# Designing a minibinder for a Paenibacillus tianmuensis protein

The target is a beta-lactamase superfamily domain-containing protein from Paenibacillus tianmuensis.

Target sequence: MQVTILGYWGGYPSAGGATAGYLVTTDEGQILLDCGSGVMSRLPYHTSVERLSGVILSHLHHDHMADIGILQYAAVGALRTNRMSERLKLFAPEEPSDMLVKLHGPHSDITPIRPDLKVRLAGADIEFVPVEHTISCFAVKSRTKARSSSIRAIPRIANR

Starting binder sequence: MKPRDEVIIDMPGLTREEALRLAPGVVRNHAGFFADVDENTDVKIRTELKNGHWLVIITLEYN

Co-folded model of the target and the binder:
Amino acid sequence: MQVTILGYWGGYPSAGGATAGYLVTTDEGQILLDCGSGVMSRLPYHTSVERLSGVILSHLHHDHMADIGILQYAAVGALRTNRMSERLKLFAPEEPSDMLVKLHGPHSDITPIRPDLKVRLAGADIEFVPVEHTISCFAVKSRTKARSSSIRAIPRIANR
Amino acid sequence: MKPRDEVIIDMPGLTREEALRLAPGVVRNHAGFFADVDENTDVKIRTELKNGHWLVIITLEYN
Repeated sequence: MQVTILGYWGGYPSAGGATAGYLVTTDEGQILLDCGSGVMSRLPYHTSVERLSGVILSHLHHDHMADIGILQYAAVGALRTNRMSERLKLFAPEEPSDMLVKLHGPHSDITPIRPDLKVRLAGADIEFVPVEHTISCFAVKSRTKARSSSIRAIPRIANR
Repeated sequence: MKPRDEVIIDMPGLTREEALRLAPGVVRNHAGFFADVDENTDVKIRTELKNGHWLVIITLEYN
């Protein structure tokens, strides 16, 4: 399993940086965890929207989702040009509900995250662990046949 | 062949030496990525220049 850190700044980036965005690559596919500010300027160096098995938003603060609308727009383009045959699989917390509603469209199949949700993406078994935050927030546990990992997407103030 | 994982840090706008200096702090701030790491895990660090910016690549080899 490979984790590509596309952005690691909390709140807002330094010059040339990005806020939270992590690309998980397995032998079977790729998962994007969070899509913060600047993530869409970096993601194309590593993959494309049509290669993503799914996108997981840990919580609906701007520094974890600011670029999601641009990723969804890329999915529209990929669907229209037959580079993608299925809508983008998007996992996001149910709250704040006004933020969740804004993610809906013909580009995405949205699954609300709950603590008992278990999904299989890119050959990994995915579980969600509630974490304490000002809004609904989840840590992501991934398990392959031989490995388990815990991806915590709670923002930290990055030290450069 | 040992099981392994990789962490790649995309560090645009930095020299190779600056990227290597900052990478351990970025990894520590995201420690949850390394849930299976223990005292027997072999850690290898390398750099790669790709598309005009440095990547720091950390390989975790499990025993």

All structures and binding outcomes here are computed predictions, not assay results.

## 1. V26F+R28Q

Problem: In the binder's first helix, V26 rests against target Y8, while R28 has no lasting target contact. How does V26F+R28Q compare with the starting design, the parent sequence?

Solution: The mutant is predicted to impair binding and is dropped. No reliable complex emerges. A phenylalanine ring may crowd target Y8, though the second swap could also contribute.

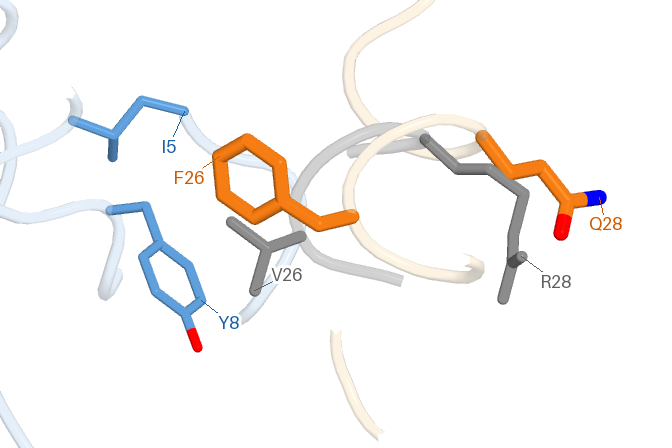
V26F+R28Q near target I5 and Y8, with old side chains in gray, new ones in orange and target residues in blue. Throughout, dashed lines are the polar contacts of just the one model drawn; the discussion ignores those that don't recur across predictions.

## 2. I9M+N51D+Y62I

Problem: Binder I9, in the first strand, packs against target Y8. Loop residues N51 and Y62 meet target Y45 and R147, respectively. What happens when all three change?

Solution: Binding is predicted to be greatly impaired, so the parent sequence stays. The placement of the mutant is uncertain. Flexible methionine might fit target Y8 less snugly than branched isoleucine, but no swap can be singled out.

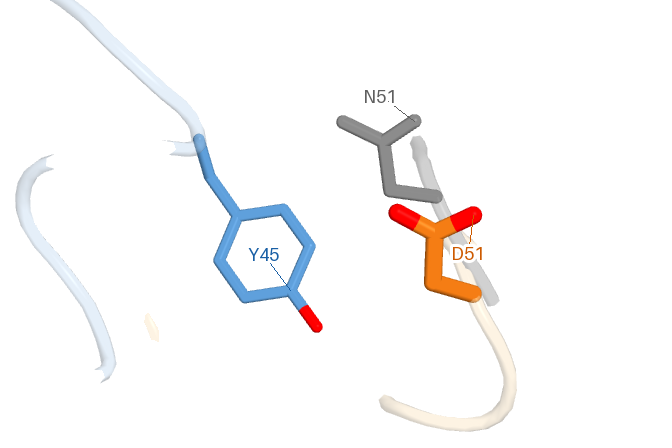
N51D beside target Y45.

## 3. I9V+D10N+D36N

Problem: Next to I9, binder D10 hydrogen-bonds to the backbone of target I5 and to target H46. Loop residue D36 grazes target R147 and S148. What comes of shortening I9 and neutralizing both acids?

Solution: The swaps are predicted to impair binding and are discarded. N10 keeps the hydrogen bonds, and N36 gains one to the target S148 backbone. However, V9 only brushes target I5 and Y8, and binder F33 leaves target I5. Thinner packing may be the cost, as may lost negative charge near target arginines.

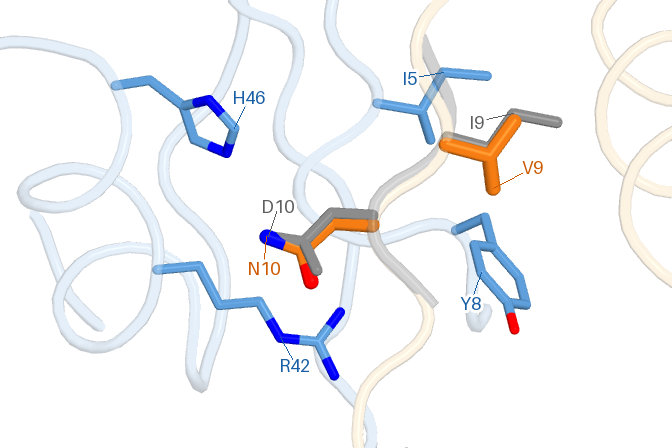
D10N and I9V with target I5, Y8, R42 and H46.

## 4. E6W+D10S+F33K

Problem: Like D10, binder E6 pairs with a target strand, bonding to the backbone of M1 and V3 and also engaging Q2. Binder loop residue F33 lies against target V3, I5, Y22 and I151, with a backbone bond to S150. How does this mutant fare?

Solution: It is predicted to impair binding severely and is rejected. The model cannot place it with confidence. Lysine plausibly suits the hydrophobic patch poorly, and the other swaps alter the pairing strand.

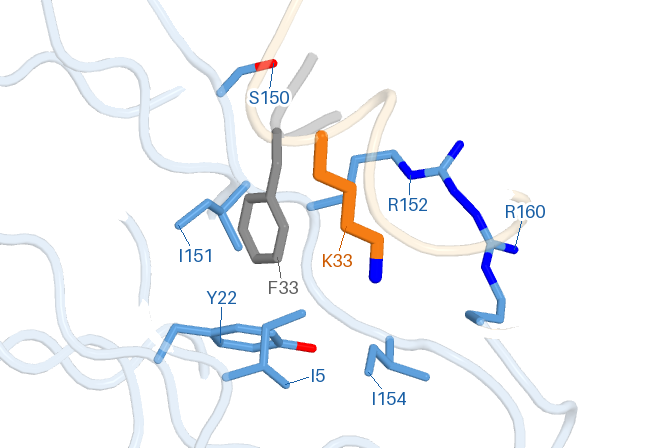
F33K among target I5, Y22, S150 and I151.

## 5. F33A+Y62W

Problem: F33 covers that hydrophobic patch, and binder Y62 leans on target R147. What if the first ring goes and the second grows?

Solution: Predicted binding is about unchanged, and the parent sequence is retained. A33 merely skims target R152, A153 and I154, while W62 still meets R147. Binder M11 gains packing on target Y8, and binder L55 loses it on target H46. Either the F33 ring is dispensable or other changes compensate.

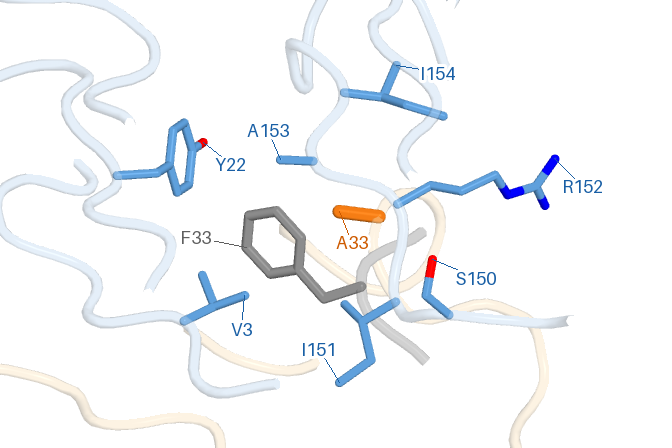
F33A with target V3, Y22, R152, A153 and I154.

## 6. H53R+L55Q

Problem: In the binder's third strand, H53 and L55 sit against Y45 and H46 of a target helix. What do longer, polar side chains do here?

Solution: They are predicted to impair binding and are not kept. No dependable structure results. One possibility is that a long, positive arginine is unwelcome on a helix that already carries target R42.

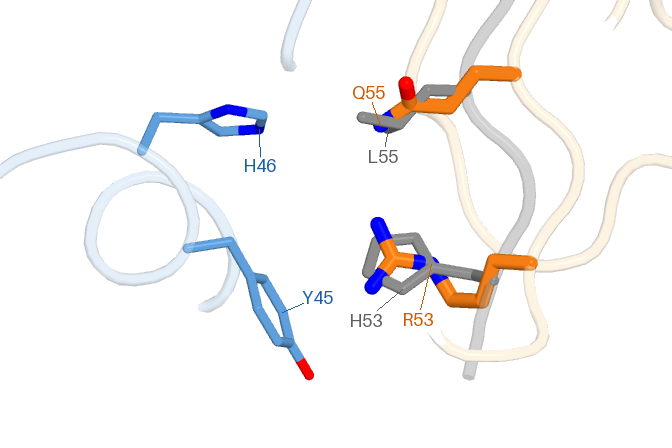
H53R+L55Q opposite target Y45 and H46.

## 7. V26A+G32K+A35Q

Problem: Binder V26 packs on target Y8. In the following loop, G32 lightly touches target S150 and I151, and A35 grazes target S149. What follows from shrinking the first and enlarging the others?

Solution: This combination is predicted to impair binding, leaving the parent sequence in place. The binder shifts, A26 only brushes target I5, and neither K32 nor Q35 finds a steady partner. Binder M11 reaches target Y8, but binder H30 loses target Y8 and Y22. Alanine may be too small to support this cluster, or the loop swaps may displace it.

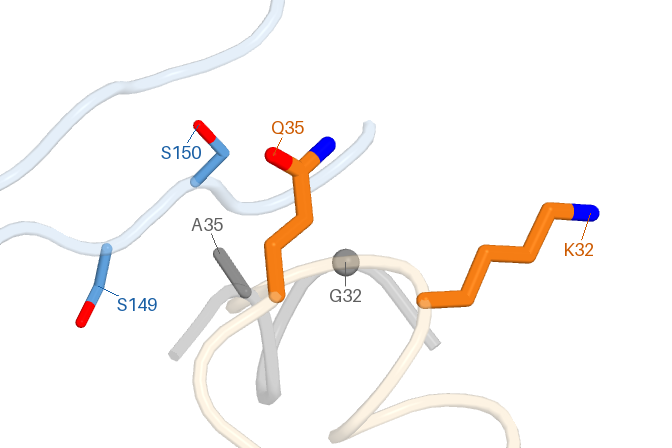
A35Q and G32K near target S149 and S150.

## 8. I9A+A35I

Problem: Binder I9 presses on target Y8, whereas A35 hardly reaches target S149. What is the effect of exchanging their side chains?

Solution: The exchange is predicted to impair binding greatly and is abandoned. With no trustworthy complex, the cause is uncertain. Alanine probably cannot cover target Y8, echoing the weaker contact of V9, and isoleucine may also disturb the loop.

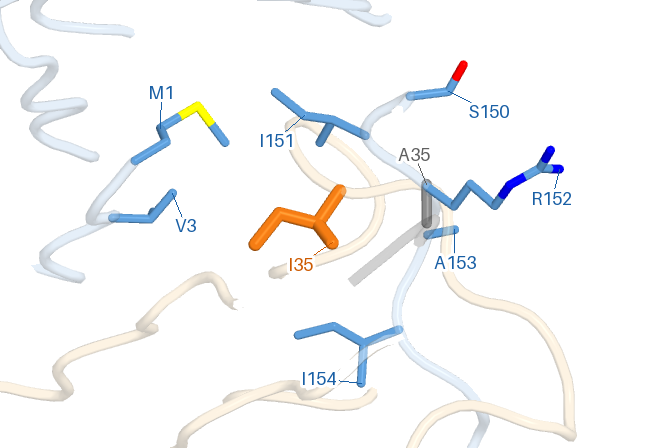
A35I with target M1, V3, S150 and I151.

## 9. D5I+H30L

Problem: Binder D5 packs on target M1 and hydrogen-bonds to its backbone. Binder H30 nestles against target Y8 and Y22, hydrogen-bonding to the latter. How do hydrophobic replacements perform?

Solution: The pair is predicted to impair binding and is set aside. The binding arrangement is unresolved. Neither new side chain can form hydrogen bonds, which may explain the decline.

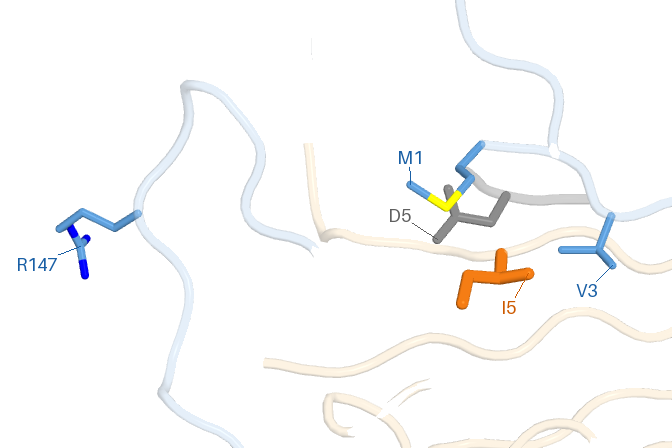
D5I near target M1, V3 and R147.

## 10. I8M+D10I

Problem: Binder I8 pairs with the backbone of target V3 and I5 and packs on Q2 and T4. D10 continues the pairing and bonds to target H46. What do these strand swaps change?

Solution: Binding is predicted to be impaired, so neither is adopted. The backbone pairing survives, but M8 loses target Q2, and I10 trades the H46 hydrogen bond for packing on target L6 and H46. Binder I9 and M11 gain packing, while F33 and L55 lose some. Hydrophobic contact may be a poor substitute for aspartate's polar interactions.

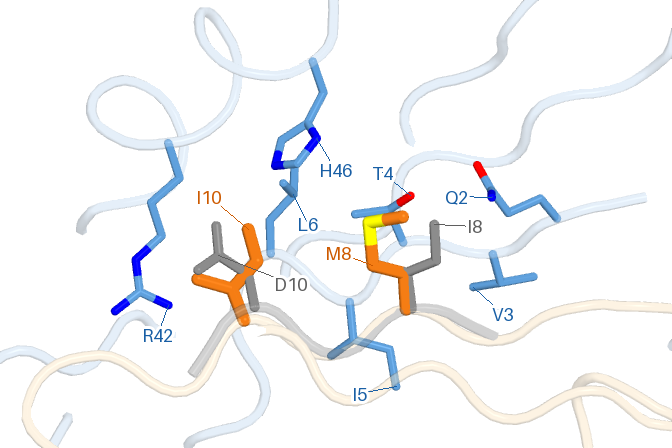
D10I and I8M along target Q2 to L6, with R42 and H46.

## 11. N29L+A35R+L55N

Problem: Binder N29, in the first helix, grazes target R156, A35 grazes target S149, and L55 packs on target H46. Where does this mutant stand?

Solution: It is predicted to impair binding and goes no further. L29 and R35 make only faint contact with target P155 and R147, respectively, and N55 has no stable partner. Binder D10 gains packing on target H46, but F33 loses target I5. The swaps seem to add little, and R35 may be repelled by target R147.

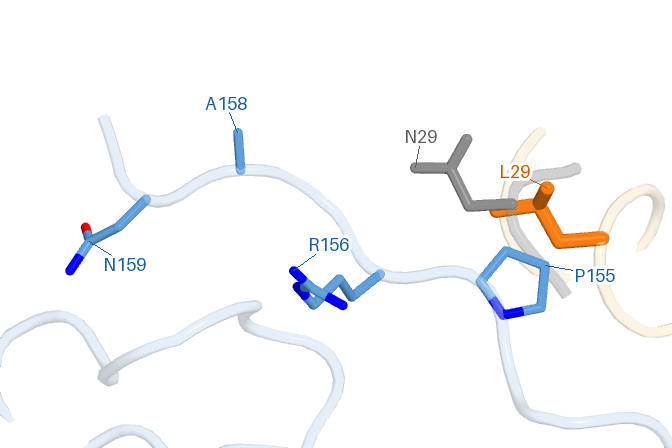
N29L near target P155 and R156.

## 12. L22I+D36N

Problem: Binder helix residue L22 has no persistent target contact, and D36 lies at the fringe of target R147 and S148. What results from these conservative swaps?

Solution: They are predicted to impair binding, and the parent sequence stands. I22 now packs on target Y8, while N36 remains marginal. Binder F33 leaves target V3 and I5 for R152, and D10 replaces L55 in packing on target H46. The loosened hydrophobic patch, or lost attraction to target R147, could outweigh the gains.

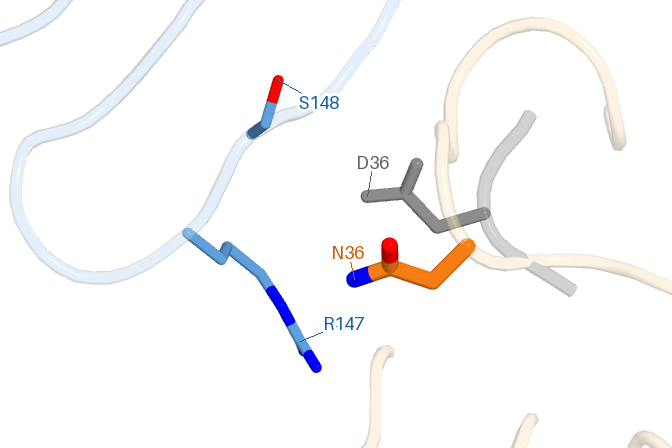
D36N beside target R147 and S148.

## 13. V7Y+H30F+F33L

Problem: Binder V7 contacts target I5, H30 meets target Y8 and Y22, and F33 spans the adjoining hydrophobic patch. What happens when this cluster is rebuilt?

Solution: The rebuild is predicted to impair binding and is not retained. No confident model is obtained. Tyrosine may overfill the space at position 7, and F30 cannot make histidine's hydrogen bond to target Y22.

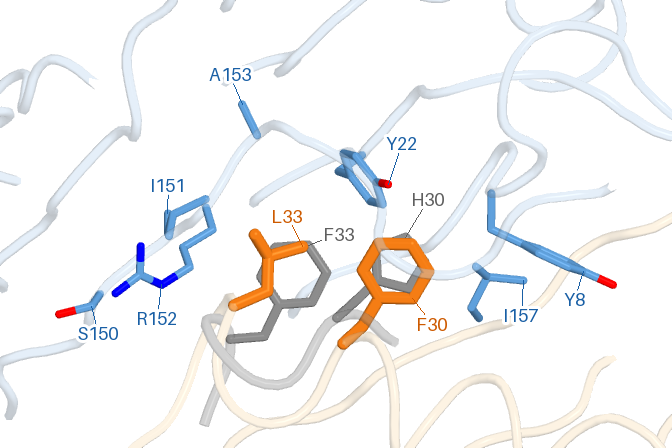
H30F and F33L with target Y8, Y22 and I151.

## 14. V26I+V43I+N51D

Problem: Binder V26 packs on target Y8, and N51 on target Y45. V43, in the second strand, makes no regular target contact. What do two larger side chains and an added acid do?

Solution: The mutant is predicted to improve binding and becomes the parent sequence. I26 and D51 keep the same partners, I43 stays off the target, and binder L55 loosens from target H46. These contacts do not explain the gain. Isoleucine may fill the space beside target Y8 better, but credit belongs to the swaps jointly.

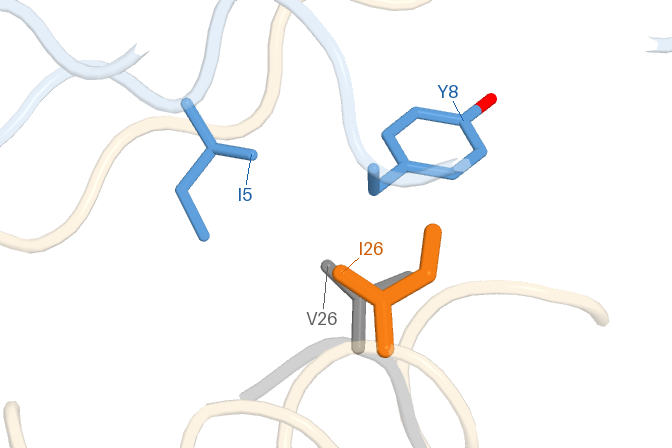
V26I next to target I5 and Y8.

## 15. D10E+N29D+L55F

Problem: In the new parent sequence, D10 still bonds to target I5 and H46, N29 has no steady target partner, and L55 just brushes target H46. How does this mutant compare?

Solution: It is predicted to impair binding sharply and is discarded. F55 packs on target H46 and D29 stays unengaged, but E10 loses both the backbone pairing and the H46 hydrogen bond. Binder F33 also leaves target I5. Glutamate keeps the charge, so its extra length, or crowding by F55, may be responsible.

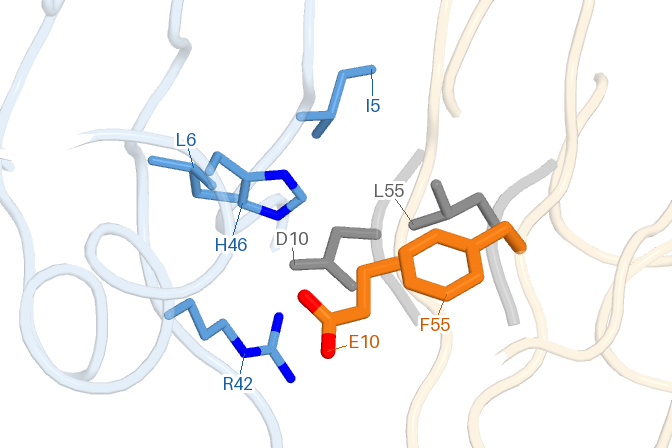
D10E and L55F with target I5, L6, R42 and H46.

## 16. H30F+A31S+H53R

Problem: Binder H30 now packs on target I5, Y8 and Y22 and hydrogen-bonds to Y22. Neighboring A31 has no lasting target contact, and H53 meets target Y45. What do these swaps bring?

Solution: They are predicted to impair binding heavily and are dropped. F30 packs on target V3, I5, Y22 and P155 without the hydrogen bond, while S31 and R53 find no steady partners. Binder F33 moves from target I5 and Y22 to M1, and I9 loses target Y8, although F34 and D36 gain contacts. Histidine probably helps hold this cluster in position, but H53R may share the blame.

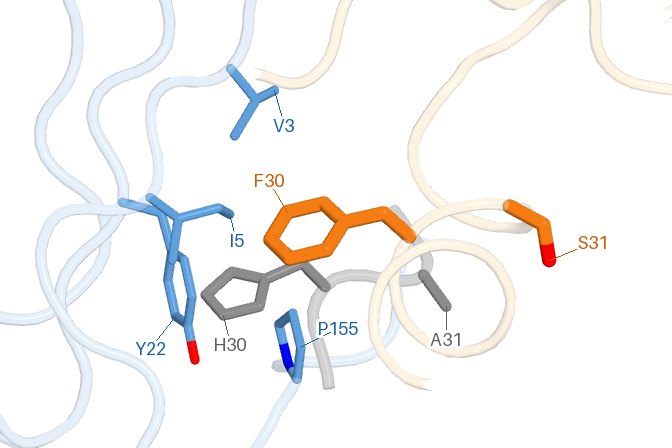
H30F and A31S with target V3, I5, Y22 and P155, the old binder superimposed on the new pose.

## 17. L14K+H53V

Problem: Binder loop residue L14 skims target Y8, and H53 packs on target Y45. What is the effect of a lysine and a compact valine?

Solution: Together they are predicted to improve binding, and both are carried forward. K14 still skims target Y8, and V53 leaves target Y45 and lightly touches R42. Binder D10 gains a salt bridge with target R42. The smaller valine may make room for this pairing, though neither swap is tested alone.

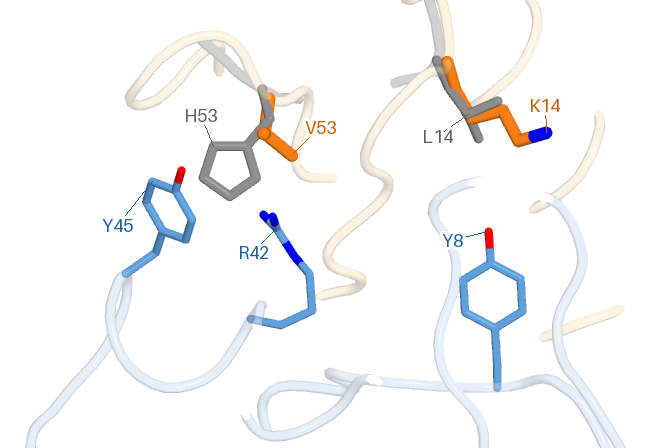
H53V and L14K with target Y8, R42 and Y45.

## What the predictions favor

The best design carries L14K+V26I+V43I+N51D+H53V. It has a confidently modelled interface and is predicted to bind far better than the start.

Final binder sequence: MKPRDEVIIDMPGKTREEALRLAPGIVRNHAGFFADVDENTDIKIRTELKDGVWLVIITLEYN

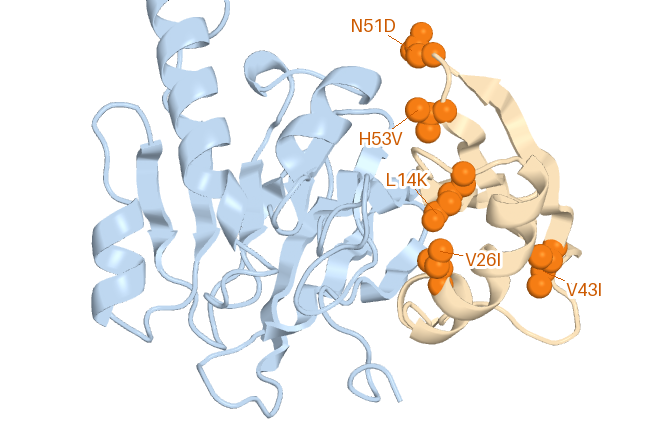
The final complex, with the target in pale blue, the binder in pale orange and side chains changed from the start as orange spheres.

The predictions favor a binder whose first strand pairs with target M1, V3 and I5 through the backbone of E6, I8 and D10. Branched hydrophobic side chains suit binder positions 7, 8 and 9. Target Y8 is covered by binder I9, M11, I26 and H30, whose polar ring also hydrogen-bonds to target Y22. Binder F33 covers target V3, I5, Y22 and I151, although alanine is tolerated alongside Y62W.

Acids suit the edges. In the final model, binder D10 engages target R42 and H46, while D5 and D36 form salt bridges with target R147, against which Y62 packs. Binder P12 rests on target R42 and D51 on target Y45, with a compact valine at position 53.

The predictions argue against replacing I9, D10 or H30, neutralizing D5 or D36, enlarging A35, placing alanine or phenylalanine at position 26, or putting arginine at 53. Every mutant combines swaps, so these preferences remain inferences.